# Minibinder mutations against the molybdopterin synthase sulfur carrier subunit

A phenylalanine in the C-terminal tail, just ahead of the closing pair of glycines, was the most distinctive residue of the site on the molybdopterin synthase sulfur carrier subunit. Beside this tail lay a partly hydrophobic sheet bordered by charged residues.

Target sequence: MPDQPAGIEVTVRYFAAARAAAGIECETVGLRPDATVAELVDTLAGRSTRLATVLGRCSYLRDGIAVRNDATALSTGDTVDVLPPFAGG

Starting 94-residue minibinder: PLDLLEEFLEENYEDFANGIVTRKMTKRLAEIMEKVEKKYGIYDEEELGKLFKKVFLEQLKRKGLSPERNPKAVESRLLTFGMLFVKAQDALNR

Modelled complex:
Amino acid sequence: MPDQPAGIEVTVRYFAAARAAAGIECETVGLRPDATVAELVDTLAGRSTRLATVLGRCSYLRDGIAVRNDATALSTGDTVDVLPPFAGG
Amino acid sequence: PLDLLEEFLEENYEDFANGIVTRKMTKRLAEIMEKVEKKYGIYDEEELGKLFKKVFLEQLKRKGLSPERNPKAVESRLLTFGMLFVKAQDALNR
Repeated sequence: MPDQPAGIEVTVRYFAAARAAAGIECETVGLRPDATVAELVDTLAGRSTRLATVLGRCSYLRDGIAVRNDATALSTGDTVDVLPPFAGG
Repeated sequence: PLDLLEEFLEENYEDFANGIVTRKMTKRLAEIMEKVEKKYGIYDEEELGKLFKKVFLEQLKRKGLSPERNPKAVESRLLTFGMLFVKAQDALNR
């Protein structure tokens, strides 16, 4: 029952190798109030070993803005893009 | 088409500095990527990425930013550009 309490819902979109590792293009993730990007990433890493490995190298956008501090709090309606490293070395 | 890339990077320099990646930027870079791929026969992701990184770093140098003198500023802008590059390449491959 996702409407139970004071949680938040964010959309996660996976790109490139992260999409392959996740096996889906996007998902909605429920989190505790004031959950951070770091907490979201920990939740996603728990889905599978393959995804966890890829996430260790990823960068993130929150609503099109680079996440430079993963302690940034999330809000319902945020979209988080999961982007593996730039291939240019 | 490298002149298109240079113009794009100049037009969006402030967004790179501010960590901003928009849908319009993504669409435009994907168009430029396609032209570069076709013109030079470069379809390898790593090779294309190295070329684009080289052009980006040269543009930062023209603005007075180098990895040796300004490591955090260059790293920040390159992170943002790298995320844009990945989004654009993913869009092109769909």

All structures and outcomes were computed rather than measured, and real binding may differ. The binder engaged the site mainly through helix 4, with help from helix 3 and a loop. Each mutant was compared with the incumbent, the best design up to that point. Residues belong to the binder unless labelled as the target's.

(1) L78F enlarged a helix 4 leucine that rested against target F86. The mutation was expected to leave affinity essentially intact, and it was not kept. F78 met the same target ring, while F81 lost its contact with it, apparently at little net cost.

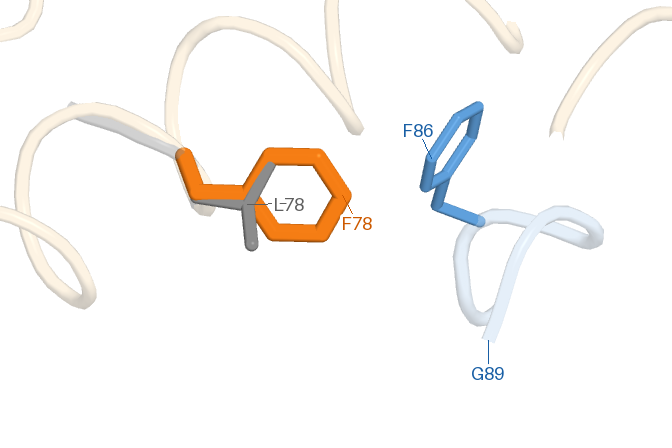
L78F beside target F86 and G89, with the old side chain gray, the new one orange and target residues blue. Here and below, any dashes link polar atoms that lie close in one sampled model; some don't hold up in repeat predictions, and the text doesn't count them.

(2) F85I replaced another helix 4 residue lying against target F86. In the model, it left the binder far worse at binding. I85 still touched target F86, and F81 again lost contact. Since that loss was tolerated in mutant 1, the likelier cause was that branched isoleucine could not reproduce the packing between two aromatic rings.

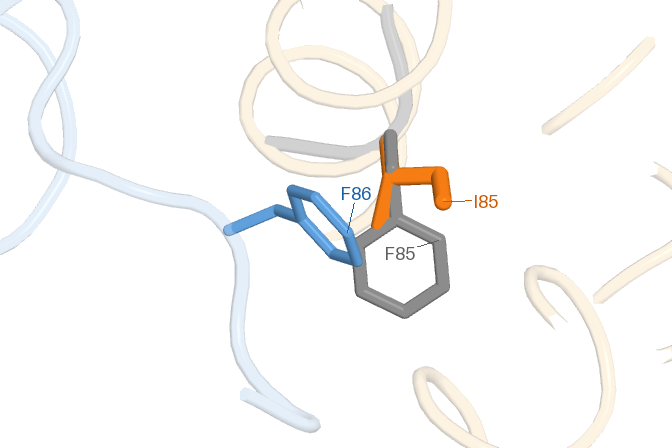
F85I beside target F86.

(3) E46Q altered a helix 3 residue that grazed target A87 and G88, and M83Q a helix 4 residue packed against target S59, L61, A66 and L83. Predicted binding was stronger, and this mutant became the incumbent. Q83 hydrogen-bonded to target S59 and the target Y60 backbone while still touching target L61 and L83. Q46 stayed peripheral, and S76 lost its hydrogen bond to target R68. Glutamine plausibly satisfied polar groups that methionine could only cover, although neither mutation was tested alone.

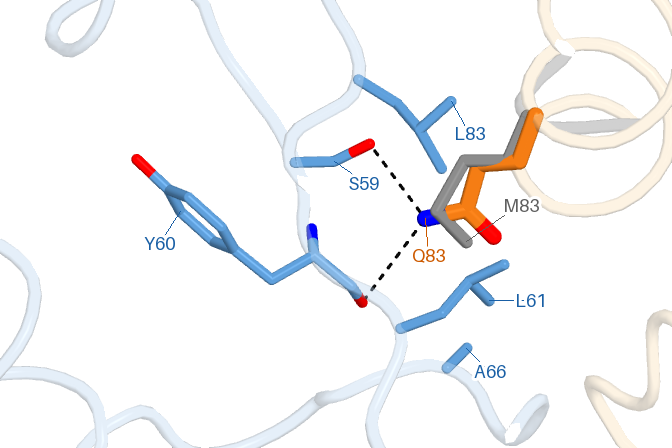
M83Q among target S59, Y60, L61, A66 and L83.

(4) A17S changed a helix 1 alanine that brushed target R68, and G19I a loop glycine bonded backbone to backbone with target A66. The pair was notable for greatly impairing predicted binding. S17 made no lasting contact, but I19 kept the bond and packed against target I65, A66 and R68, and S76 regained its hydrogen bond. These contacts did not explain the decline; the loop may have needed a conformation that favors glycine.

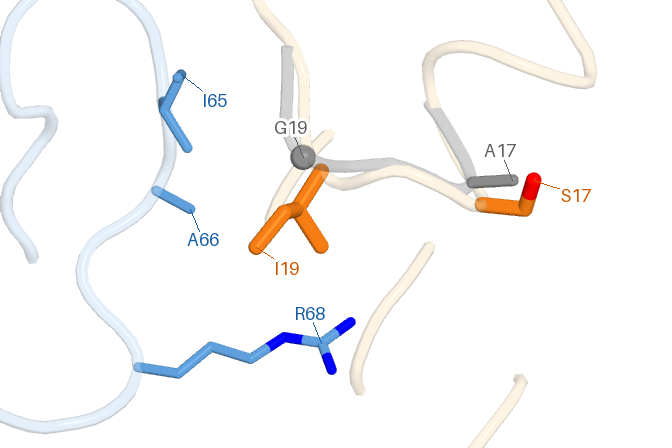
G19I and A17S near target I65, A66 and R68.

(5) K53Q replaced a helix 3 lysine that touched target F86 and bonded to the target G89 backbone. R94G removed the terminal arginine, which paired with target E25 but sat near target R19. Benchmarked against the incumbent, the mutant ranked lower for predicted binding. Q53 kept only the packing, G94 had no stable contact, and D90 lost its bond to the target A16 backbone. Any of the lost polar interactions could have contributed.

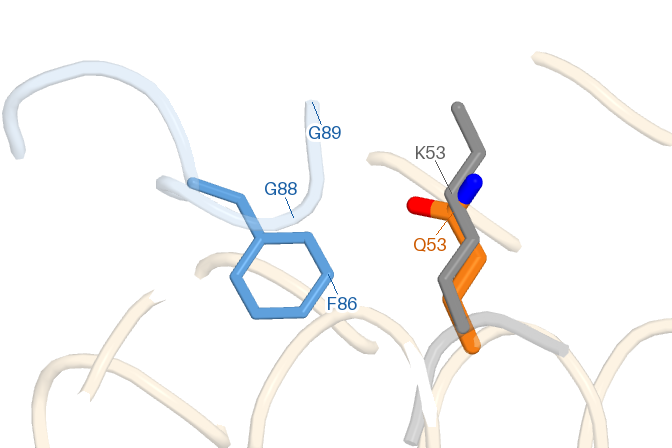
K53Q beside target F86, G88 and G89.

(6) G19A, S76F and F85L changed the glycine bonded to target A66, a helix 4 serine skimming target R68, and the ring against target F86. The mutant lost heavily to the incumbent on predicted affinity. It could not be placed reliably on the target, so its contacts were unknown, though removal of the F85 ring was a plausible cause given mutant 2.

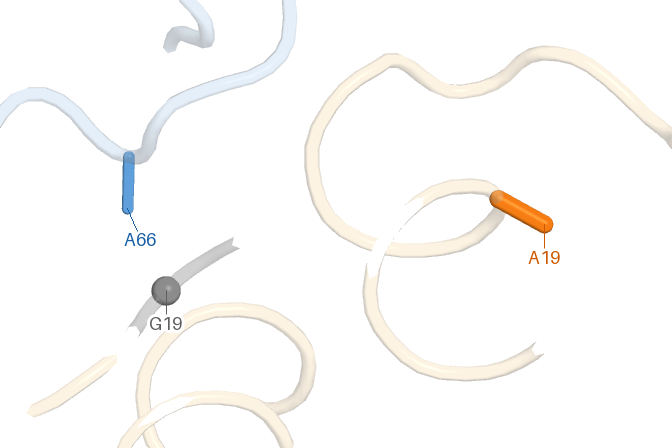
G19A near target A66, overlaid on the earlier design's pose.

(7) V86R and D90F both altered helix 4. V86 had packed against target L83 and P84, while D90 touched target F15, bonded to the target A16 backbone and formed a salt bridge with target R19. The pair was expected to lower affinity sharply. R86 touched target A16 and L83 and bonded to the target P85 backbone, and F90 lay against target F15 and R19. L78 and L79 gained packing, while K87 lost some. Losing the aspartate's polar bonds, or putting a charge on a hydrophobic patch, probably outweighed the gains.

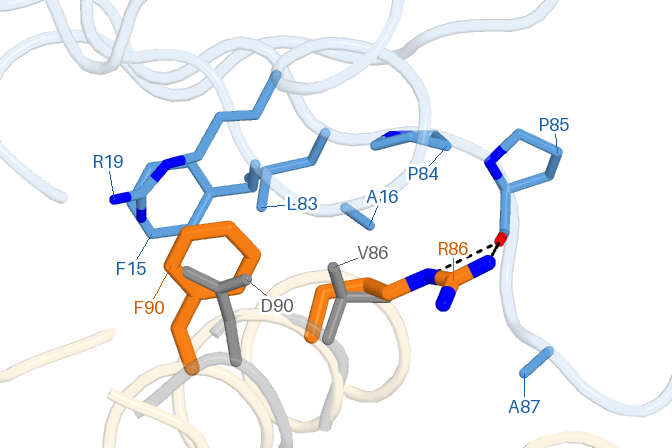
V86R and D90F with target F15, A16, R19, L83, P84 and P85.

(8) G49L enlarged a helix 3 glycine in slight contact with target F86 and G88, and D90Y replaced the aspartate paired with target R19. The modelled binder appeared far worse at binding. No dependable complex emerged; crowding of the target's tail and loss of the salt bridge were both possible causes.

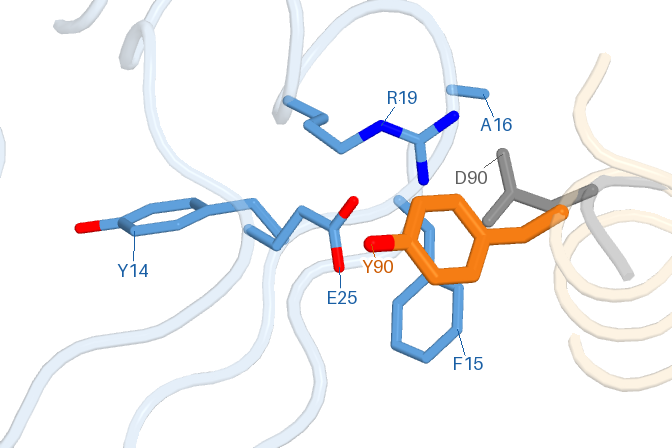
D90Y near target F15, A16 and R19, overlaid on the earlier design's pose.

(9) K87W replaced a helix 4 lysine that lay across target F15 and L83 and paired with target D81, while D90I removed the partner of target R19. Computed binding was much weaker than the incumbent's. The binder's placement was uncertain, but neither new side chain could form a salt bridge, which may have accounted for the drop.

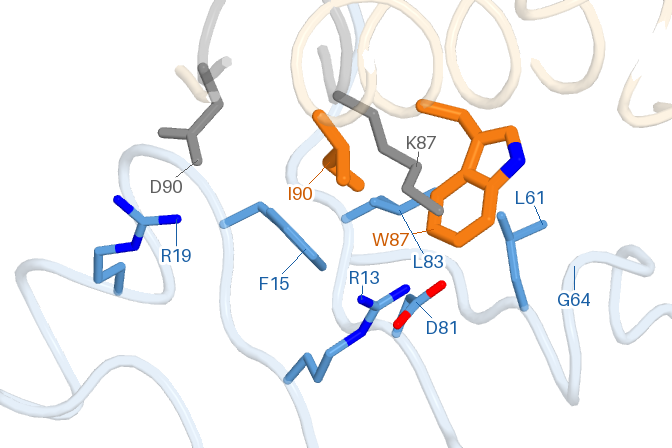
K87W and D90I with target F15, R19, D81 and L83.

(10) G19Y put a ring on the glycine bonded to target A66, and F85Y added a hydroxyl to the ring against target F86. Together they severely impaired predicted binding. With no trustworthy complex, strain in the loop could not be distinguished from a poorly accommodated hydroxyl.

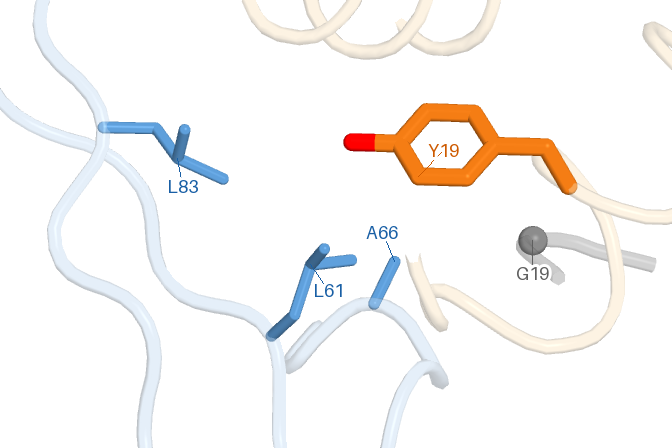
G19Y near target L61, A66 and L83, overlaid on the earlier design's pose.

(11) V21S changed a loop valine that packed against target L61 and shared a backbone hydrogen bond with target G64. Q46Y enlarged a residue at the fringe of target A87 and G88. The mutant ranked far below the incumbent for predicted binding and had no well-defined placement. Serine may have left target L61 poorly covered, although the tyrosine could also have interfered.

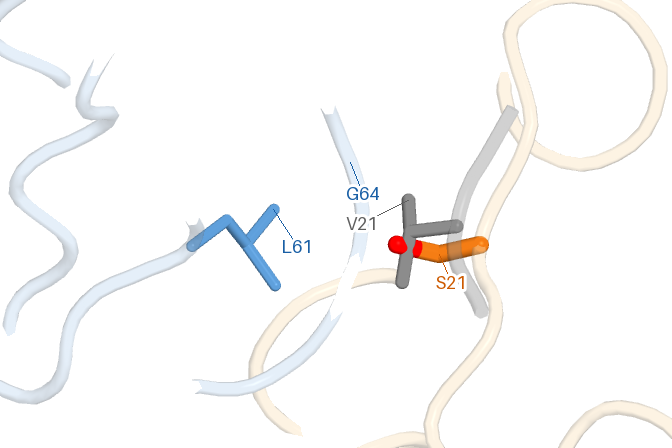
V21S beside target L61 and G64.

(12) L79F enlarged a helix 4 leucine that only just reached target S59. The mutant won on predicted affinity and became the incumbent. F79 packed against target S59 and A66, and both S76 and T80 gained hydrogen bonds to target R68, while F81 left target F86. The ring probably filled spare room and settled this part of the helix against the target.

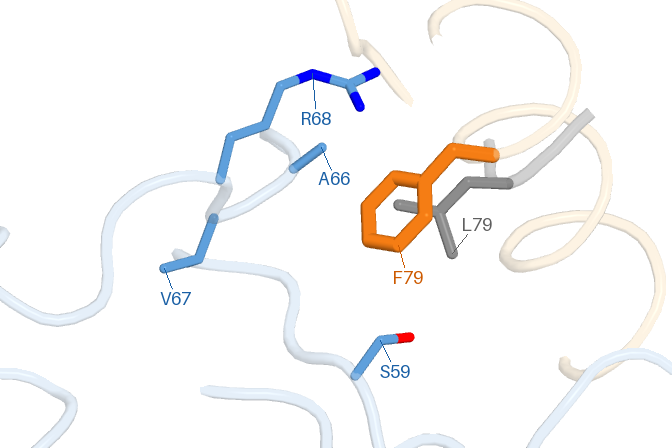
L79F with target S59, A66, V67 and R68.

(13) D15N and E37Q neutralized residues in helices 1 and 2 that had no persistent target contact, and Q46E restored the glutamate near target A87 and G88. The combination was expected to raise affinity and was carried forward. Contacts were unchanged and offered no explanation; altered charge distribution was one possibility.

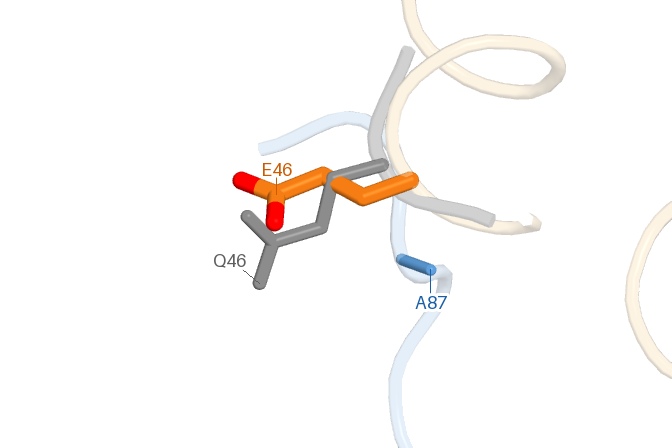
Q46E beside target A87.

(14) E45M changed a helix 3 residue grazing target A87, T80F removed a hydroxyl near target R68, and Q83I replaced the glutamine bonded to target S59 and Y60. In the model, the binder became far worse at binding and could not be positioned with confidence. The nonpolar replacements at 80 and 83 presumably sacrificed hydrogen bonds.

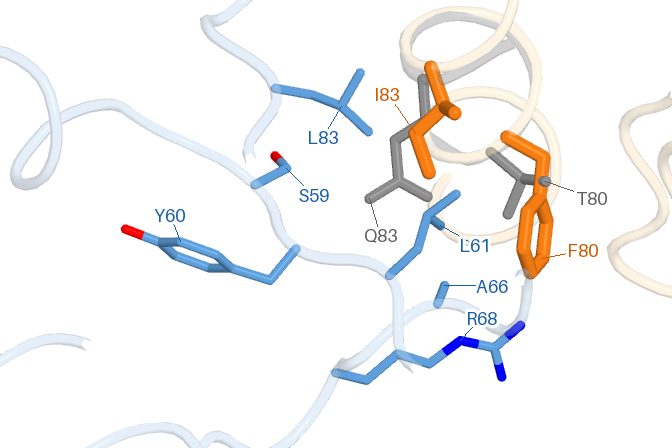
Q83I and T80F with target S59, Y60, L61 and R68.

(15) S76D replaced the serine bonded to target R68, and R94K the arginine paired with target E25. Predicted binding was about equivalent, and the incumbent stayed. D76 kept the backbone bond and added packing and a salt bridge with target R68, whereas K94 held no stable contact. The changes may have offset each other, or both may have mattered little.

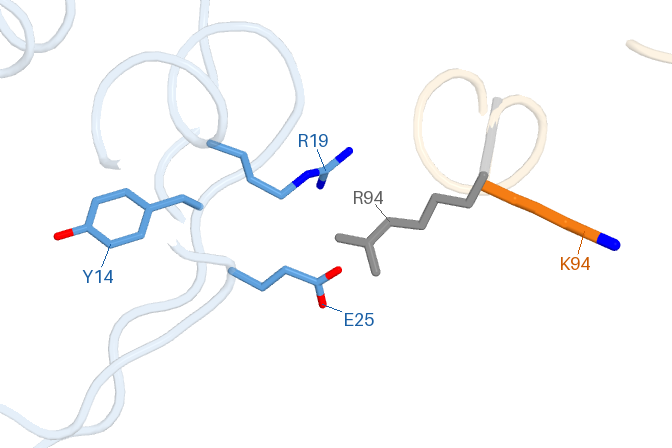
R94K near target Y14, R19 and E25.

(16) E46Q, F85Y and D90I altered the glutamate skirting the target's tail, the ring against target F86 and the aspartate paired with target R19. The combination greatly impaired computed binding and gave no reliable complex. Because Q46 had been present in earlier incumbents, the other two mutations were the likelier causes.

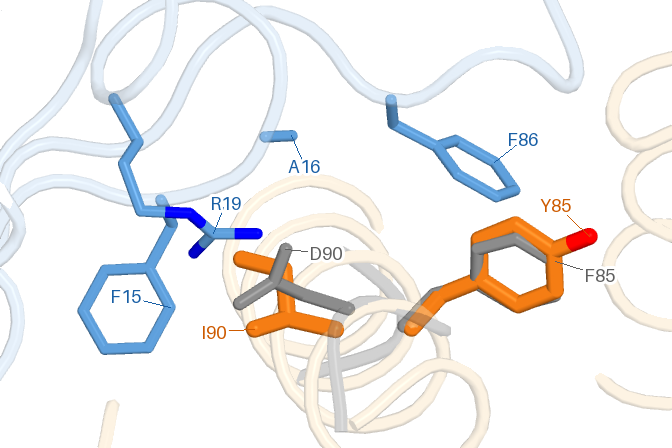
D90I and F85Y near target F15, A16, R19 and F86, overlaid on the earlier design's pose.

(17) Q83W replaced the glutamine that bonded to target S59 and Y60 and touched target L61 and L83. Against the incumbent, the mutant ranked far lower for predicted binding. Its contacts could not be assigned, but tryptophan was probably too bulky for a space that had accepted flexible methionine and glutamine.

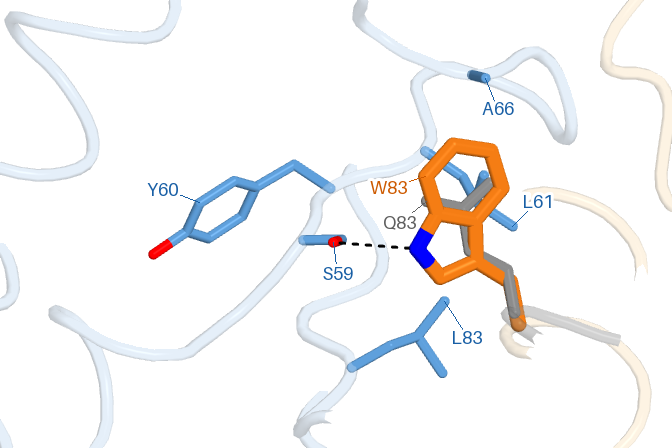
Q83W among target S59, Y60, L61, A66 and L83.

The best design was mutant 13, which differed from the start by D15N, E37Q, L79F and M83Q and ranked far above it for predicted binding.

Final sequence: PLDLLEEFLEENYENFANGIVTRKMTKRLAEIMEKVQKKYGIYDEEELGKLFKKVFLEQLKRKGLSPERNPKAVESRLFTFGQLFVKAQDALNR

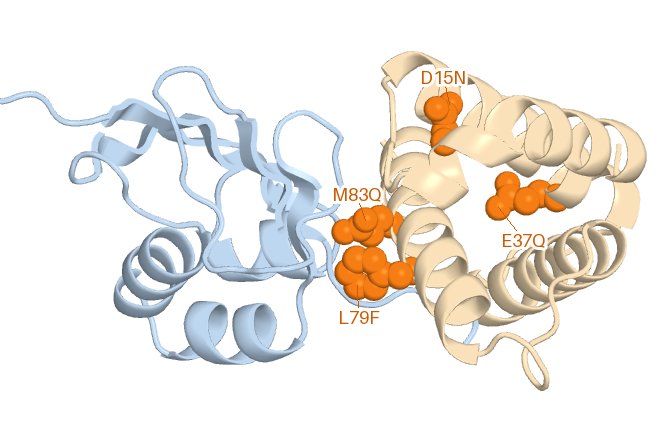
The final complex, with the target pale blue, the binder pale orange and side chains that differ from the start as orange spheres.

The predictions favored a helix 4 that mixed packing with well-placed polar groups. Single mutations supported phenylalanine at 79, over target S59 and A66, and at 85, against target F86. Position 83 appeared to suit a slender hydrogen-bonding side chain, with glutamine reaching target S59 and Y60. Combined mutations suggested, less firmly, keeping hydrophobic V86, positive K87 for target D81, negative D90 for target R19, and small polar residues at 76 and 80 for target R68. Outside that helix, the favored designs held the target's tail with K53 and bonded to the backbone of target A66 and G64 through G19 and V21. The predictions argued against replacing F85 or putting tryptophan at 83 and, with less certainty about individual causes, against any side chain at 19 or a hydrophobic or aromatic residue at 90.